Side-chain swaps in a minibinder against a DUF4065 domain-containing protein

The target is a DUF4065 domain-containing protein from Sphingomonadaceae.

Target sequence: MGKELEHAGYSVRGIANWVLDYSESYGYSQTNMALNKLVFFVIEAVLLNSGKLLTNAKIEAWDHGPVFREVYHDFKGFGDRPIEGRASFFSTRSGQLERAQVALCPEDESEIASVLRPLIPMSASQLRALSHVENGAWDRVWSYDGFANPGMEITPEIMLAAAARRGDADEDG

Starting 64-residue minibinder: MKEIYKFFTEEERKILKESRGFVKYMLKAFENNKDLLEFAKKQLKDPEFKKVLIKLAKLGEKSQ

Structure prediction before any mutation:
């Protein structure tokens, strides 16, 4: 009876770097806040479309939309300017600082690309507005108790519940 | 109020309306935010953007 989400367990820093590489391949640069929104939409869309949780990283509801704290902090040195670098991690296996990477299986790569393609031309302001859509995952968390509990987690359960409730309300006639 | 749908054929509109996934949220946001609507209208002049949205809508059908 109970259903478990499929967990891919990809590094969120790896996904973020992949998103930057993908954007760059189409000639688009991204700011820190835009990147956080793009990664959020990738996670949300794949969860909604396929029932697959790409990363276990925590998603927080900030005033300006969903944020992955580690991604935000890795790129905060660019301020609001386009990102010109990539996130790294310390590898205990090699003993060195390594560029965060992700080995996406072909199915995941194709789906992630399909989600990103219409989004990467959007400005950070436009991505923020999209993340604030009424009754969406961010909106439910922020509207519930946002002024009292900034940074509340947007969980996979919240993302699924927002989509399921919206599907019921928008049933095609 | 269906300004976005004017850019699509009847068959394409059916695909978009029947999608239950992420594209539904995108379309709602586009119709309800002036800046997003203008962005979408500019992008929809490009046939490739239309194809991209239709592809994404078809992926969303699997999630329902």
């Amino acid at each position: 009876m109970g259903k478990e989400l499929e967990h891919a367990g990809y590094s969120v820093r790896g996904i973020a770097n992949w998103v930057l590489d993908y954007s760059e391949s189409y000639g688009y640069s991204q700011t820190n806040m835009a990147l956080n929104k793009l990664v959020f939409f990738v996670i949300e869309a794949v969860l909604l479309n396929s029932g697959k949780l790409l990363t276990n990283a925590k998603i927080e509801a900030w005033d300006h939309g969903p944020v992955f704290r580690e991604v935000y902090h890795d790129f905060k040195g660019f301020g609001d300017r386009p990102i010109e670098g990539r996130a790294s991690f310390f590898s205990t296996r090699s003993g060195q600082l390594e560029r965060a990477q992700v080995a996406l299986c072909p199915e995941d790569e194709s789906e992630i690309a399909s989600v990103l393609r219409p989004l990467i031309p959007m400005s950070a302001s436009q991505l923020r507005a999209l993340s604030h859509v009424e009754n969406g995952a961010w909106d439910r968390v922020w509207s519930y108790d946002g002024f009292a509990n900034p940074g509340m987690e947007i969980t996979p359960e919240i993302m699924l519940a927002a989509a399921a409730r919206r599907g019921d309300a928008d049933e095609d006639g | 109020m269906k300004e976005i749908y004017k850019f699509f054929t009847e068959e394409e509109r059916k695909i978009l309306k029947e999608s239950r996934g992420f594209v539904k949220y995108m379309l709602k946001a586009f119709e309800n935010n002036k800046d997003l609507l203008e962005f979408a209208k500019k992008q929809l002049k490009d046939p490739e953007f239309k194809k991209v949205l239709i592809k994404l809508a078809k992926l969303g059908e699997k999630s329902q």

All structures and outcomes here come from computer models, and none has been checked at the bench.

The first step is S63A. Carrying it, the binder probably binds no differently from the starting design, which remains the incumbent. Binder Ser63, in the loop at the end of the chain, only grazes target Asn49 and Ser50. Alanine settles against Asn49 and forms a backbone-to-backbone hydrogen bond with it. That bond needs no particular side chain, and the serine hydroxyl appears dispensable.

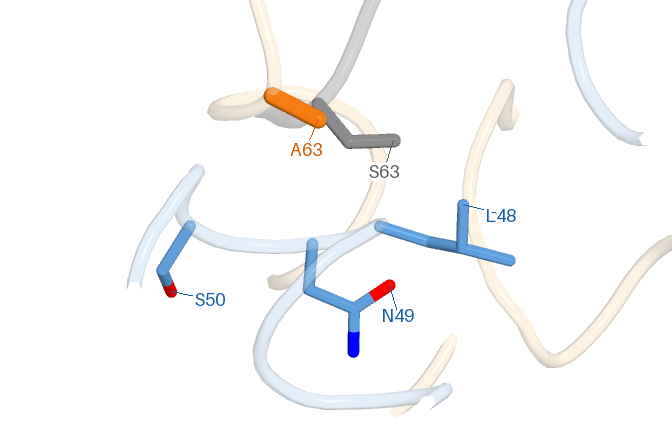
S63A near target Leu48, Asn49 and Ser50, with the old side chain in gray, the new one in orange and target residues in blue. These views use one predicted model apiece and draw its polar contacts as dashes; a bond that most other predictions lack is treated as absent in the text.

Next comes F30Y/L36V/L56R. Relative to the incumbent, it makes the predicted interaction much weaker, and it is dropped. Beforehand, binder Phe30 brushes target Met122, Leu36 rests on target Gln126 and Ala129, and Leu56 covers target Val115. Afterward the model cannot place the binder reliably, so there are no new contacts to read. Putting a charged arginine against a valine is a plausible problem, but the swaps cannot be separated.

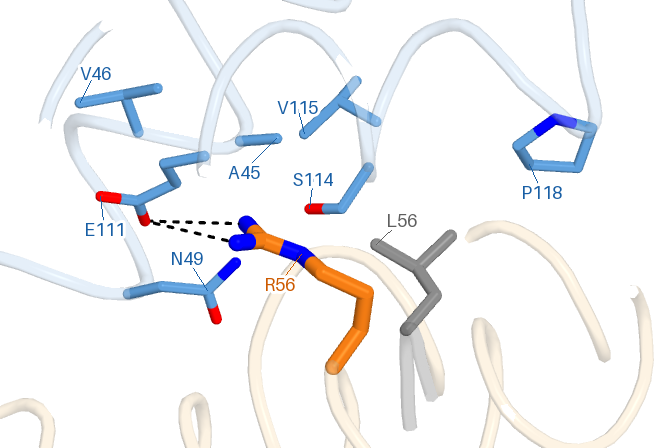
L56R with target Ala45, Asn49, Glu111, Ser114, Val115 and Pro118.

The F22Y/K24H/N33S variant is judged far worse in predicted binding and is set aside. Binder Phe22, in helix 3, lies on a hydrophobic patch formed by target Phe41, Ala45 and Leu119. Tyrosine keeps Phe41 and Ala45 and adds a backbone hydrogen bond to target Asn49, but loses Leu119. Binder His24 hydrogen-bonds to target Asp170, while Ser33 gives up a faint contact with target Ala129. The hydroxyl at 22 may suit that greasy patch poorly, though it is not tested alone.

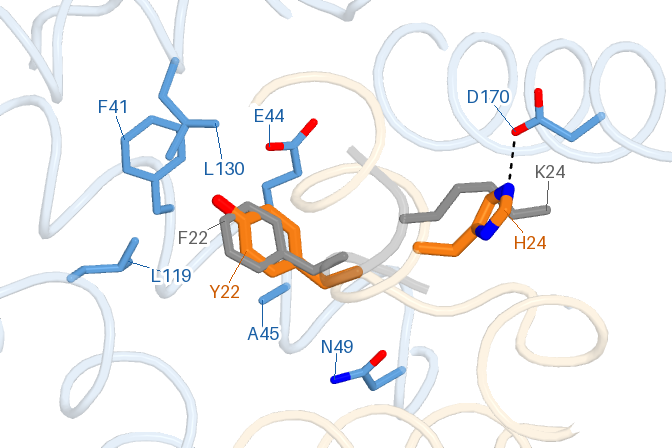
F22Y and K24H with target Phe41, Ala45, Asn49, Leu119 and Asp170.

Scoring of L59Y places it above the incumbent in predicted binding, so it takes over. Binder Leu59, in helix 5, contacts only target Glu111. Tyrosine keeps that contact, extends to target Asn49 and Ser114, and hydrogen-bonds to target Ser110. These neighbors are all polar, so a side chain with a polar group is likely a better match than leucine. Elsewhere, binder Lys28 gains a salt bridge to target Asp170 and Phe30 meets target Met122, while Met26 leaves target Leu119.

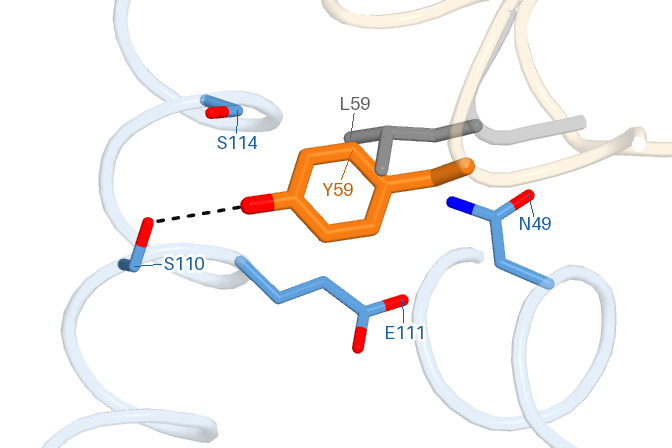
L59Y with target Asn49, Ser110, Glu111 and Ser114.

With L56I, the binder may well hold the target less tightly, and the incumbent stays. Binder Leu56, in helix 5, sits against target Ser114 and Val115, and isoleucine keeps both and adds target Pro118. The losses are farther away: binder Phe22 comes off target Leu119, Met26 comes off target Leu130, and Lys24 loses a salt bridge to target Asp170. Isoleucine branches closer to the backbone, which may shift how the binder sits.

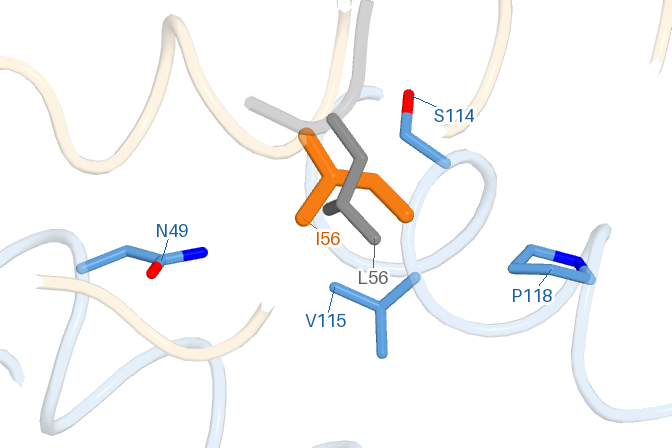
L56I with target Asn49, Ser114, Val115 and Pro118.

Carrying F22H, the binder is predicted to be far weaker than the incumbent, so the swap is discarded. Histidine still touches target Phe41 and Ala45, keeps the backbone hydrogen bond to target Asn49, and even adds a hydrogen bond to target Glu44. Like tyrosine, however, it loses target Leu119. The new polar bond seems a poor trade for a nonpolar ring spanning the patch.

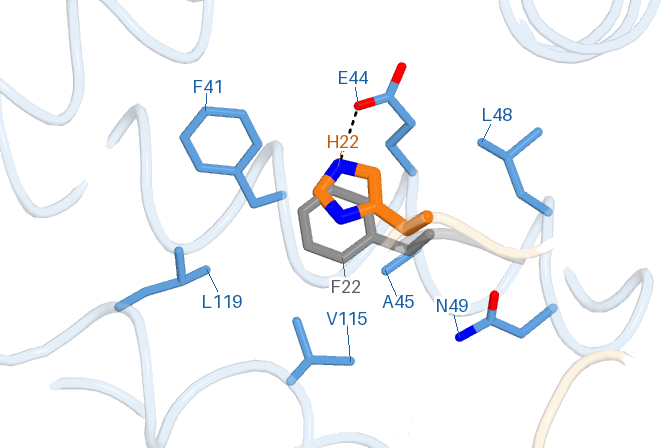
F22H with target Phe41, Glu44, Ala45, Asn49 and Leu119.

Relative to the incumbent, F22I makes the modelled interaction much weaker, and it is not kept. Isoleucine holds on to target Phe41 and Ala45 but loses Leu119 and the backbone bond to Asn49. Since it is thoroughly nonpolar, hydrophobicity alone does not appear to be enough at binder position 22. The size and flat shape of phenylalanine probably matter as well.

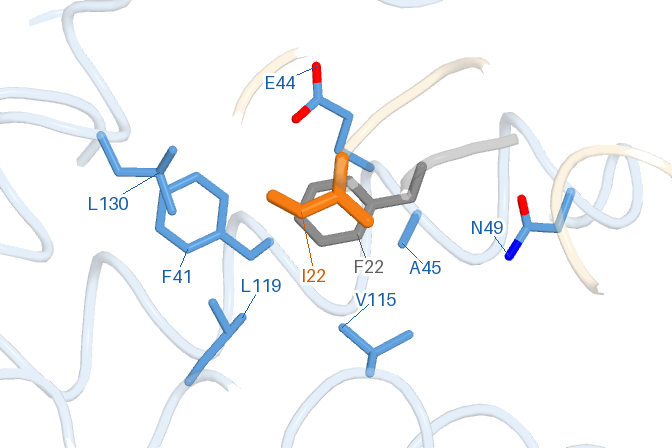
F22I with target Phe41, Ala45, Asn49 and Leu119.

The F7L/Y25I/Q43N variant is judged better in predicted binding and becomes the incumbent. Binder position 7, in helix 1, has no lasting contact with the target either way, and position 43, in helix 4, loses only a marginal one with target Pro121. In helix 3, binder Tyr25 leans on target Arg166, whereas isoleucine just skims Glu44, Leu48, Leu130, Val133 and Arg166.

Around it, binder Met26 trades target Leu130 for Leu119, Ala29 picks up Leu130, and Lys28 moves from its salt bridge with target Asp170 onto Val133. A smaller residue at 25 may let the helix settle differently on this nonpolar surface, but no single swap can be credited.

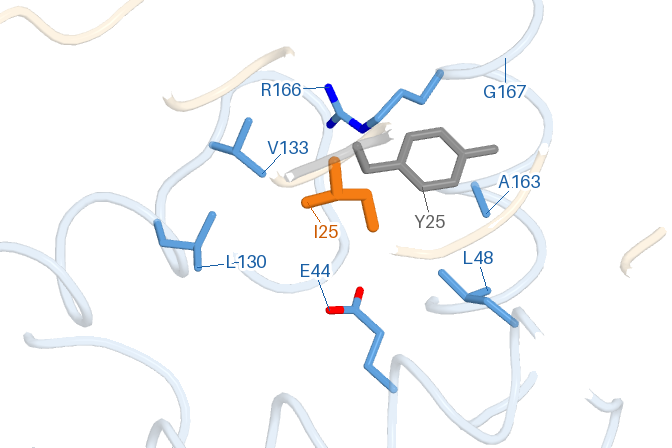
Y25I with target Glu44, Leu48, Leu130, Val133 and Arg166.

Scoring of Y59N puts its predicted binding about level with the incumbent, which keeps Tyr59. Asparagine comes only lightly against target Asn49 and Ser114, without tyrosine's Glu111 contact or its hydrogen bond to Ser110. Those interactions therefore look optional. The earlier gain may owe more to replacing leucine in polar surroundings than to anything unique about tyrosine.

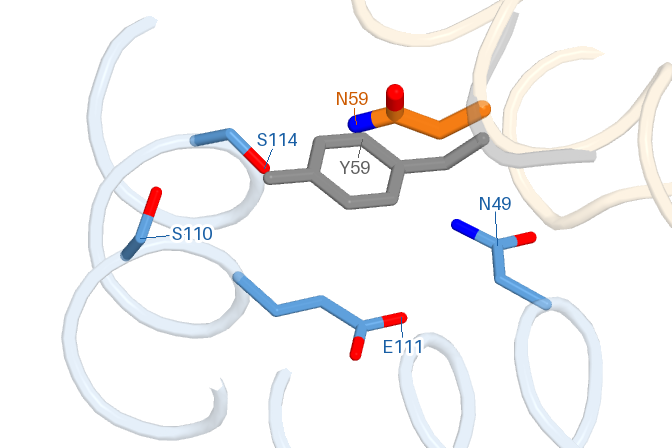
Y59N with target Asn49, Ser110, Glu111 and Ser114.

With F39M, the binder is expected to bind less avidly, so the swap is dropped. Binder Phe39, in helix 4, covers target Pro121 and Met122 in a loop, along with Gln126 in the following helix. Methionine keeps the last two but misses Pro121. Binder Phe30 also loses target Met122, and Phe22 loses target Leu119. Aromatic rings pair well with proline, and a slim, flexible chain probably covers this spot less completely.

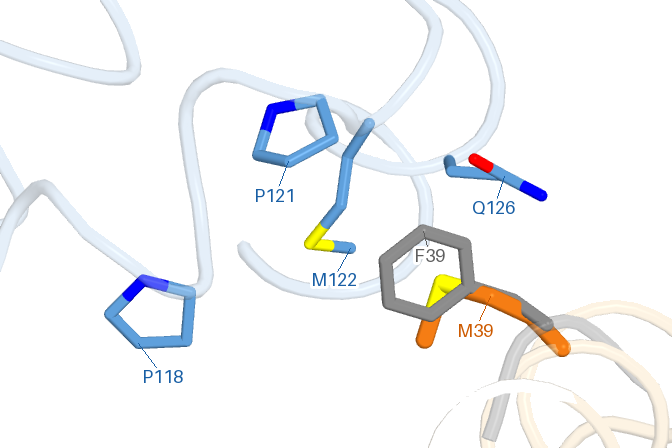
F39M with target Pro118, Pro121, Met122 and Gln126.

Carrying E48D/F49Y/L56I, the binder probably binds much like the incumbent, which stays. Binder position 48 makes no persistent target contact with either acid. Binder Tyr49 keeps phenylalanine's contact with target Pro118 and adds a hydrogen bond to its backbone. Ile56 goes beyond target Val115 to touch Ser114 and Pro118, and binder Lys55 bonds to Ser114, but the salt bridge from binder Lys24 to target Asp170 goes. L56I alone was unfavorable earlier, so either its companions or the changed background may be offsetting it.

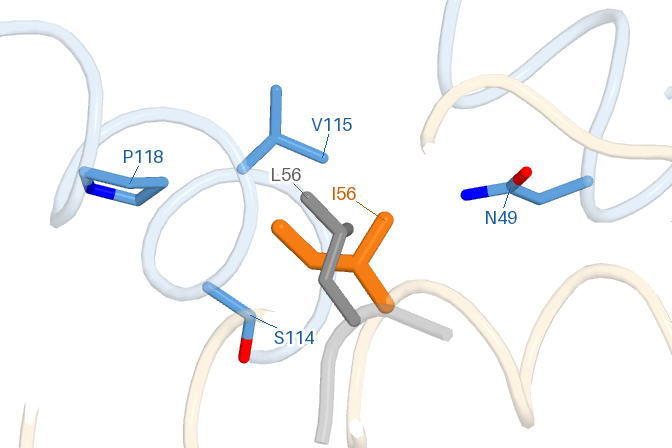
L56I, from E48D/F49Y/L56I, with target Ser114, Val115 and Pro118.

Relative to the incumbent, F49Y/L56I/S63A leaves the predicted interaction about as strong, and it is not adopted. Binder Tyr49 and Ile56 make the same contacts as in the previous step, while Ala63 loses the hydrogen bond that serine now makes to the backbone of target Asn49. In both steps, binder Met26 leaves target Leu119 and Tyr59 leaves target Ser114. The matching outcomes suggest that neither E48D nor S63A matters much.

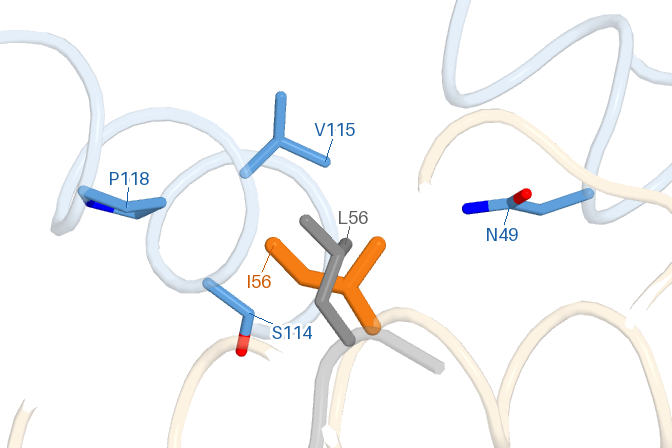
L56I, from F49Y/L56I/S63A, with target Asn49, Ser114, Val115 and Pro118.

The Y59H variant is judged roughly equivalent in predicted binding, and tyrosine stays. Histidine retains target Asn49 but lets go of Ser110, Glu111 and Ser114, and binder Lys24 loses its salt bridge to target Asp170. Again, a polar residue at binder position 59 seems to serve even with less contact.

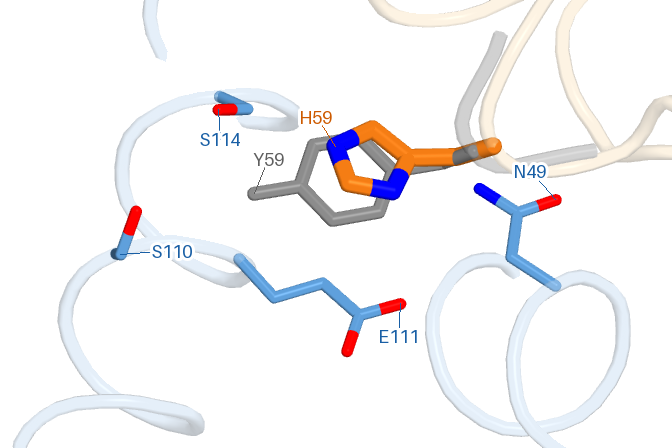
Y59H with target Asn49, Ser110, Glu111 and Ser114.

Scoring of R20N/K28Y/F39V places it below the incumbent in predicted binding, so it is left behind. Binder Asn20, in a loop, grazes target Leu48, which arginine did not steadily reach. Tyr28 keeps target Val133 and lies against Arg166, removing the like-charge pairing that binder Lys28 had there. Binder Val39 keeps only target Gln126, losing Pro121 and Met122. Uncovering that loop fits the F39M result and is a likely cause, although this step does not isolate it.

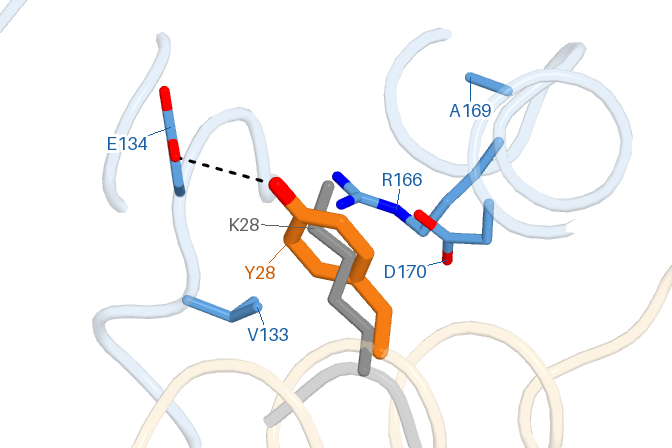
K28Y with target Val133, Glu134, Arg166 and Asp170.

With A29E/F49Y/V52I, the binder may well bind far less avidly, and the incumbent stands. Binder Ala29, in helix 3, fits against target Leu130 and Val133. Glutamate loses Val133 and makes only glancing contact with target Met122, Ala129 and Leu130. Binder Tyr49 touches target Arg117 and Pro118, this time without the hydrogen bond, and Ile52 adds target Ser114 to valine's Arg117 and Pro118. A larger, charged residue in alanine's nonpolar niche is the natural suspect, though the other swaps may contribute.

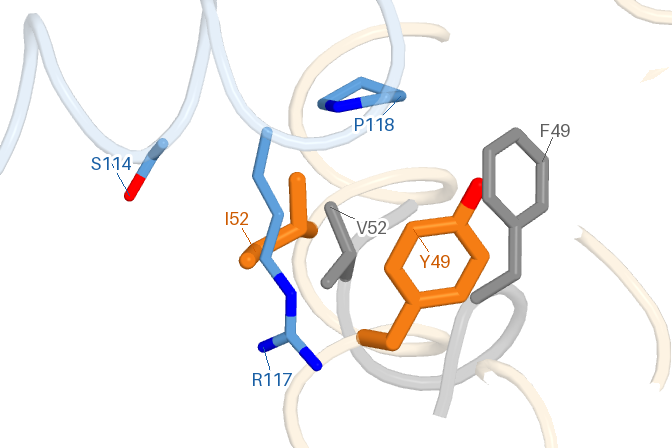
V52I and F49Y with target Ser114, Arg117 and Pro118.

Carrying K55N, the binder is predicted to be about as strong as the incumbent, so Lys55 remains. In the incumbent, this helix 5 lysine only brushes target Ser114, and asparagine makes no dependable contact at all. The position seems to contribute little.

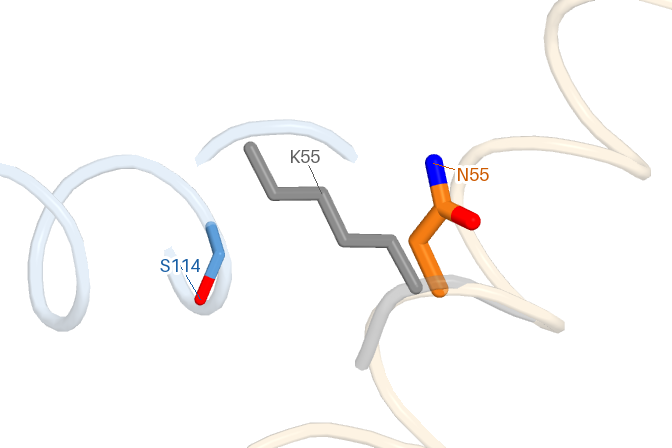
K55N beside target Ser114.

Relative to the incumbent, Y59R makes the modelled interaction neither stronger nor weaker, and it is not carried forward. Arginine hydrogen-bonds to target Ser110 and Ser114 and lies along Glu111 and Ser114, while giving up Asn49. It suits the polar surroundings, but the added hydrogen bond brings no evident benefit, perhaps because water can satisfy these groups equally well.

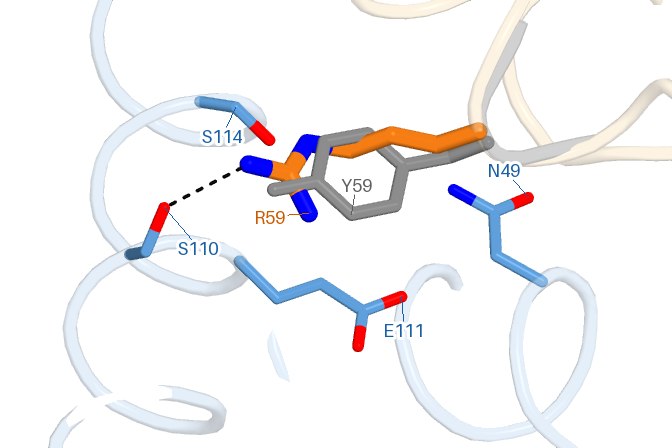
Y59R with target Asn49, Ser110, Glu111 and Ser114.

The F22I/V52I/S63A variant is judged far worse in predicted binding and is discarded. Binder Ile22 now touches only target Ala45, having lost Phe41, Leu119 and the backbone bond to Asn49. Ile52 keeps valine's contacts with target Arg117 and Pro118, and Ala63 loses serine's bond to Asn49. F22I alone caused a large predicted drop on an earlier incumbent, so it could account for this one too.

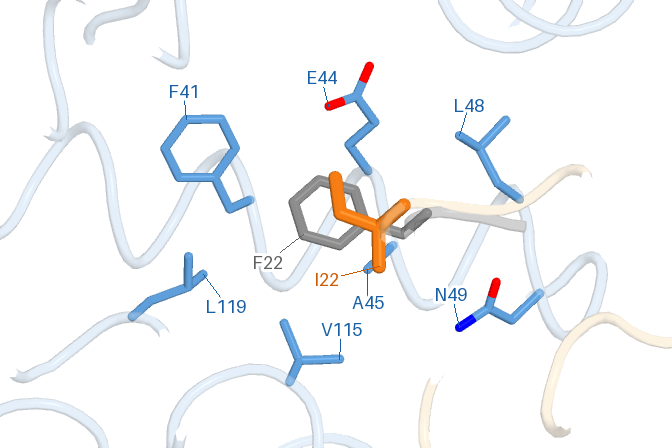
F22I with target Phe41, Ala45, Asn49 and Leu119.

Scoring of L53M leaves it about level with the incumbent in predicted binding, and leucine is retained. Binder Leu53, in helix 5, rests on target Pro118, which methionine only just reaches. Binder Met26, Phe49 and Val52 also surround that proline, which may be why a looser fit is tolerated.

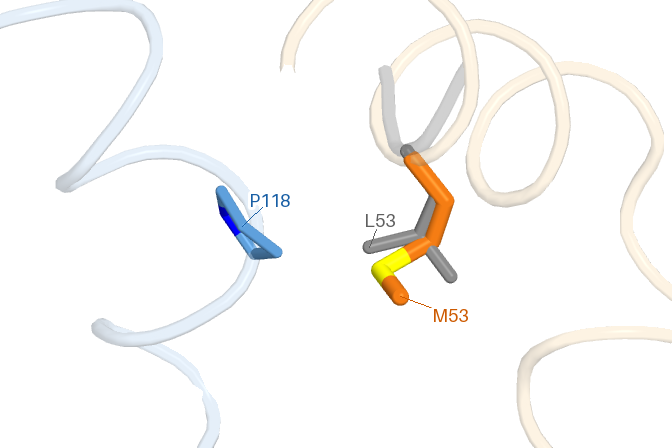
L53M beside target Pro118.

The best design overall carries F7L/Y25I/Q43N/L59Y. It is predicted to bind better than the starting design, and its interface is modelled with confidence.

Final sequence: MKEIYKLFTEEERKILKESRGFVKIMLKAFENNKDLLEFAKKNLKDPEFKKVLIKLAKYGEKSQ

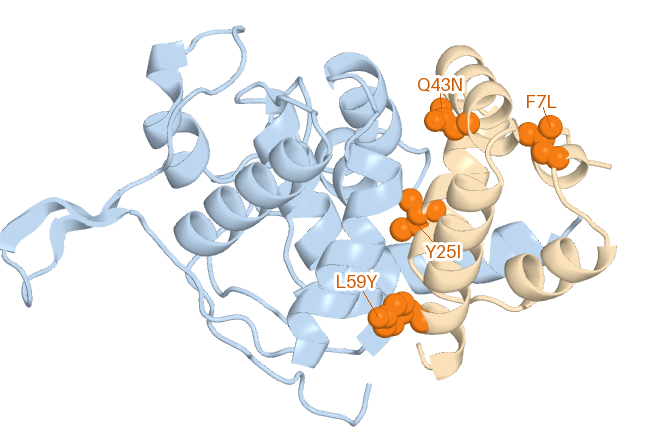
The whole final complex, with the target in pale blue, the binder in pale orange and the side chains that differ from the start as orange spheres.

For this target, the predictions favor well-fitted nonpolar side chains at the center of the interface. The clearest preference is phenylalanine at binder position 22, spanning target Phe41, Ala45 and Leu119. Every variant that replaces it is predicted to be far worse, whether the newcomer is polar or aliphatic. Phenylalanine is also favored at binder position 39, where the smaller side chains tried uncover target Pro121.

Around those anchors, the favored design has binder Met26, Phe49, Val52 and Leu53 enclosing target Pro118, Leu56 on target Val115, and Ala29 and Leu36 near target Leu130. Leucine is the safer choice at 56, since isoleucine is at best neutral. Charged residues at 29 and 56 are worth avoiding, although that evidence comes only from combined swaps. Isoleucine at 25 is likewise supported only as part of a group.

At binder position 59, facing target Asn49, Ser110, Glu111 and Ser114, the predictions favor a side chain with a polar group: tyrosine improves on leucine, and asparagine, histidine and arginine do about as well as tyrosine. Binder positions 55 and 63 tolerate the swaps tried, and methionine is acceptable at 53. Above all, the models favor keeping the nonpolar patches covered over trading that coverage for an extra hydrogen bond.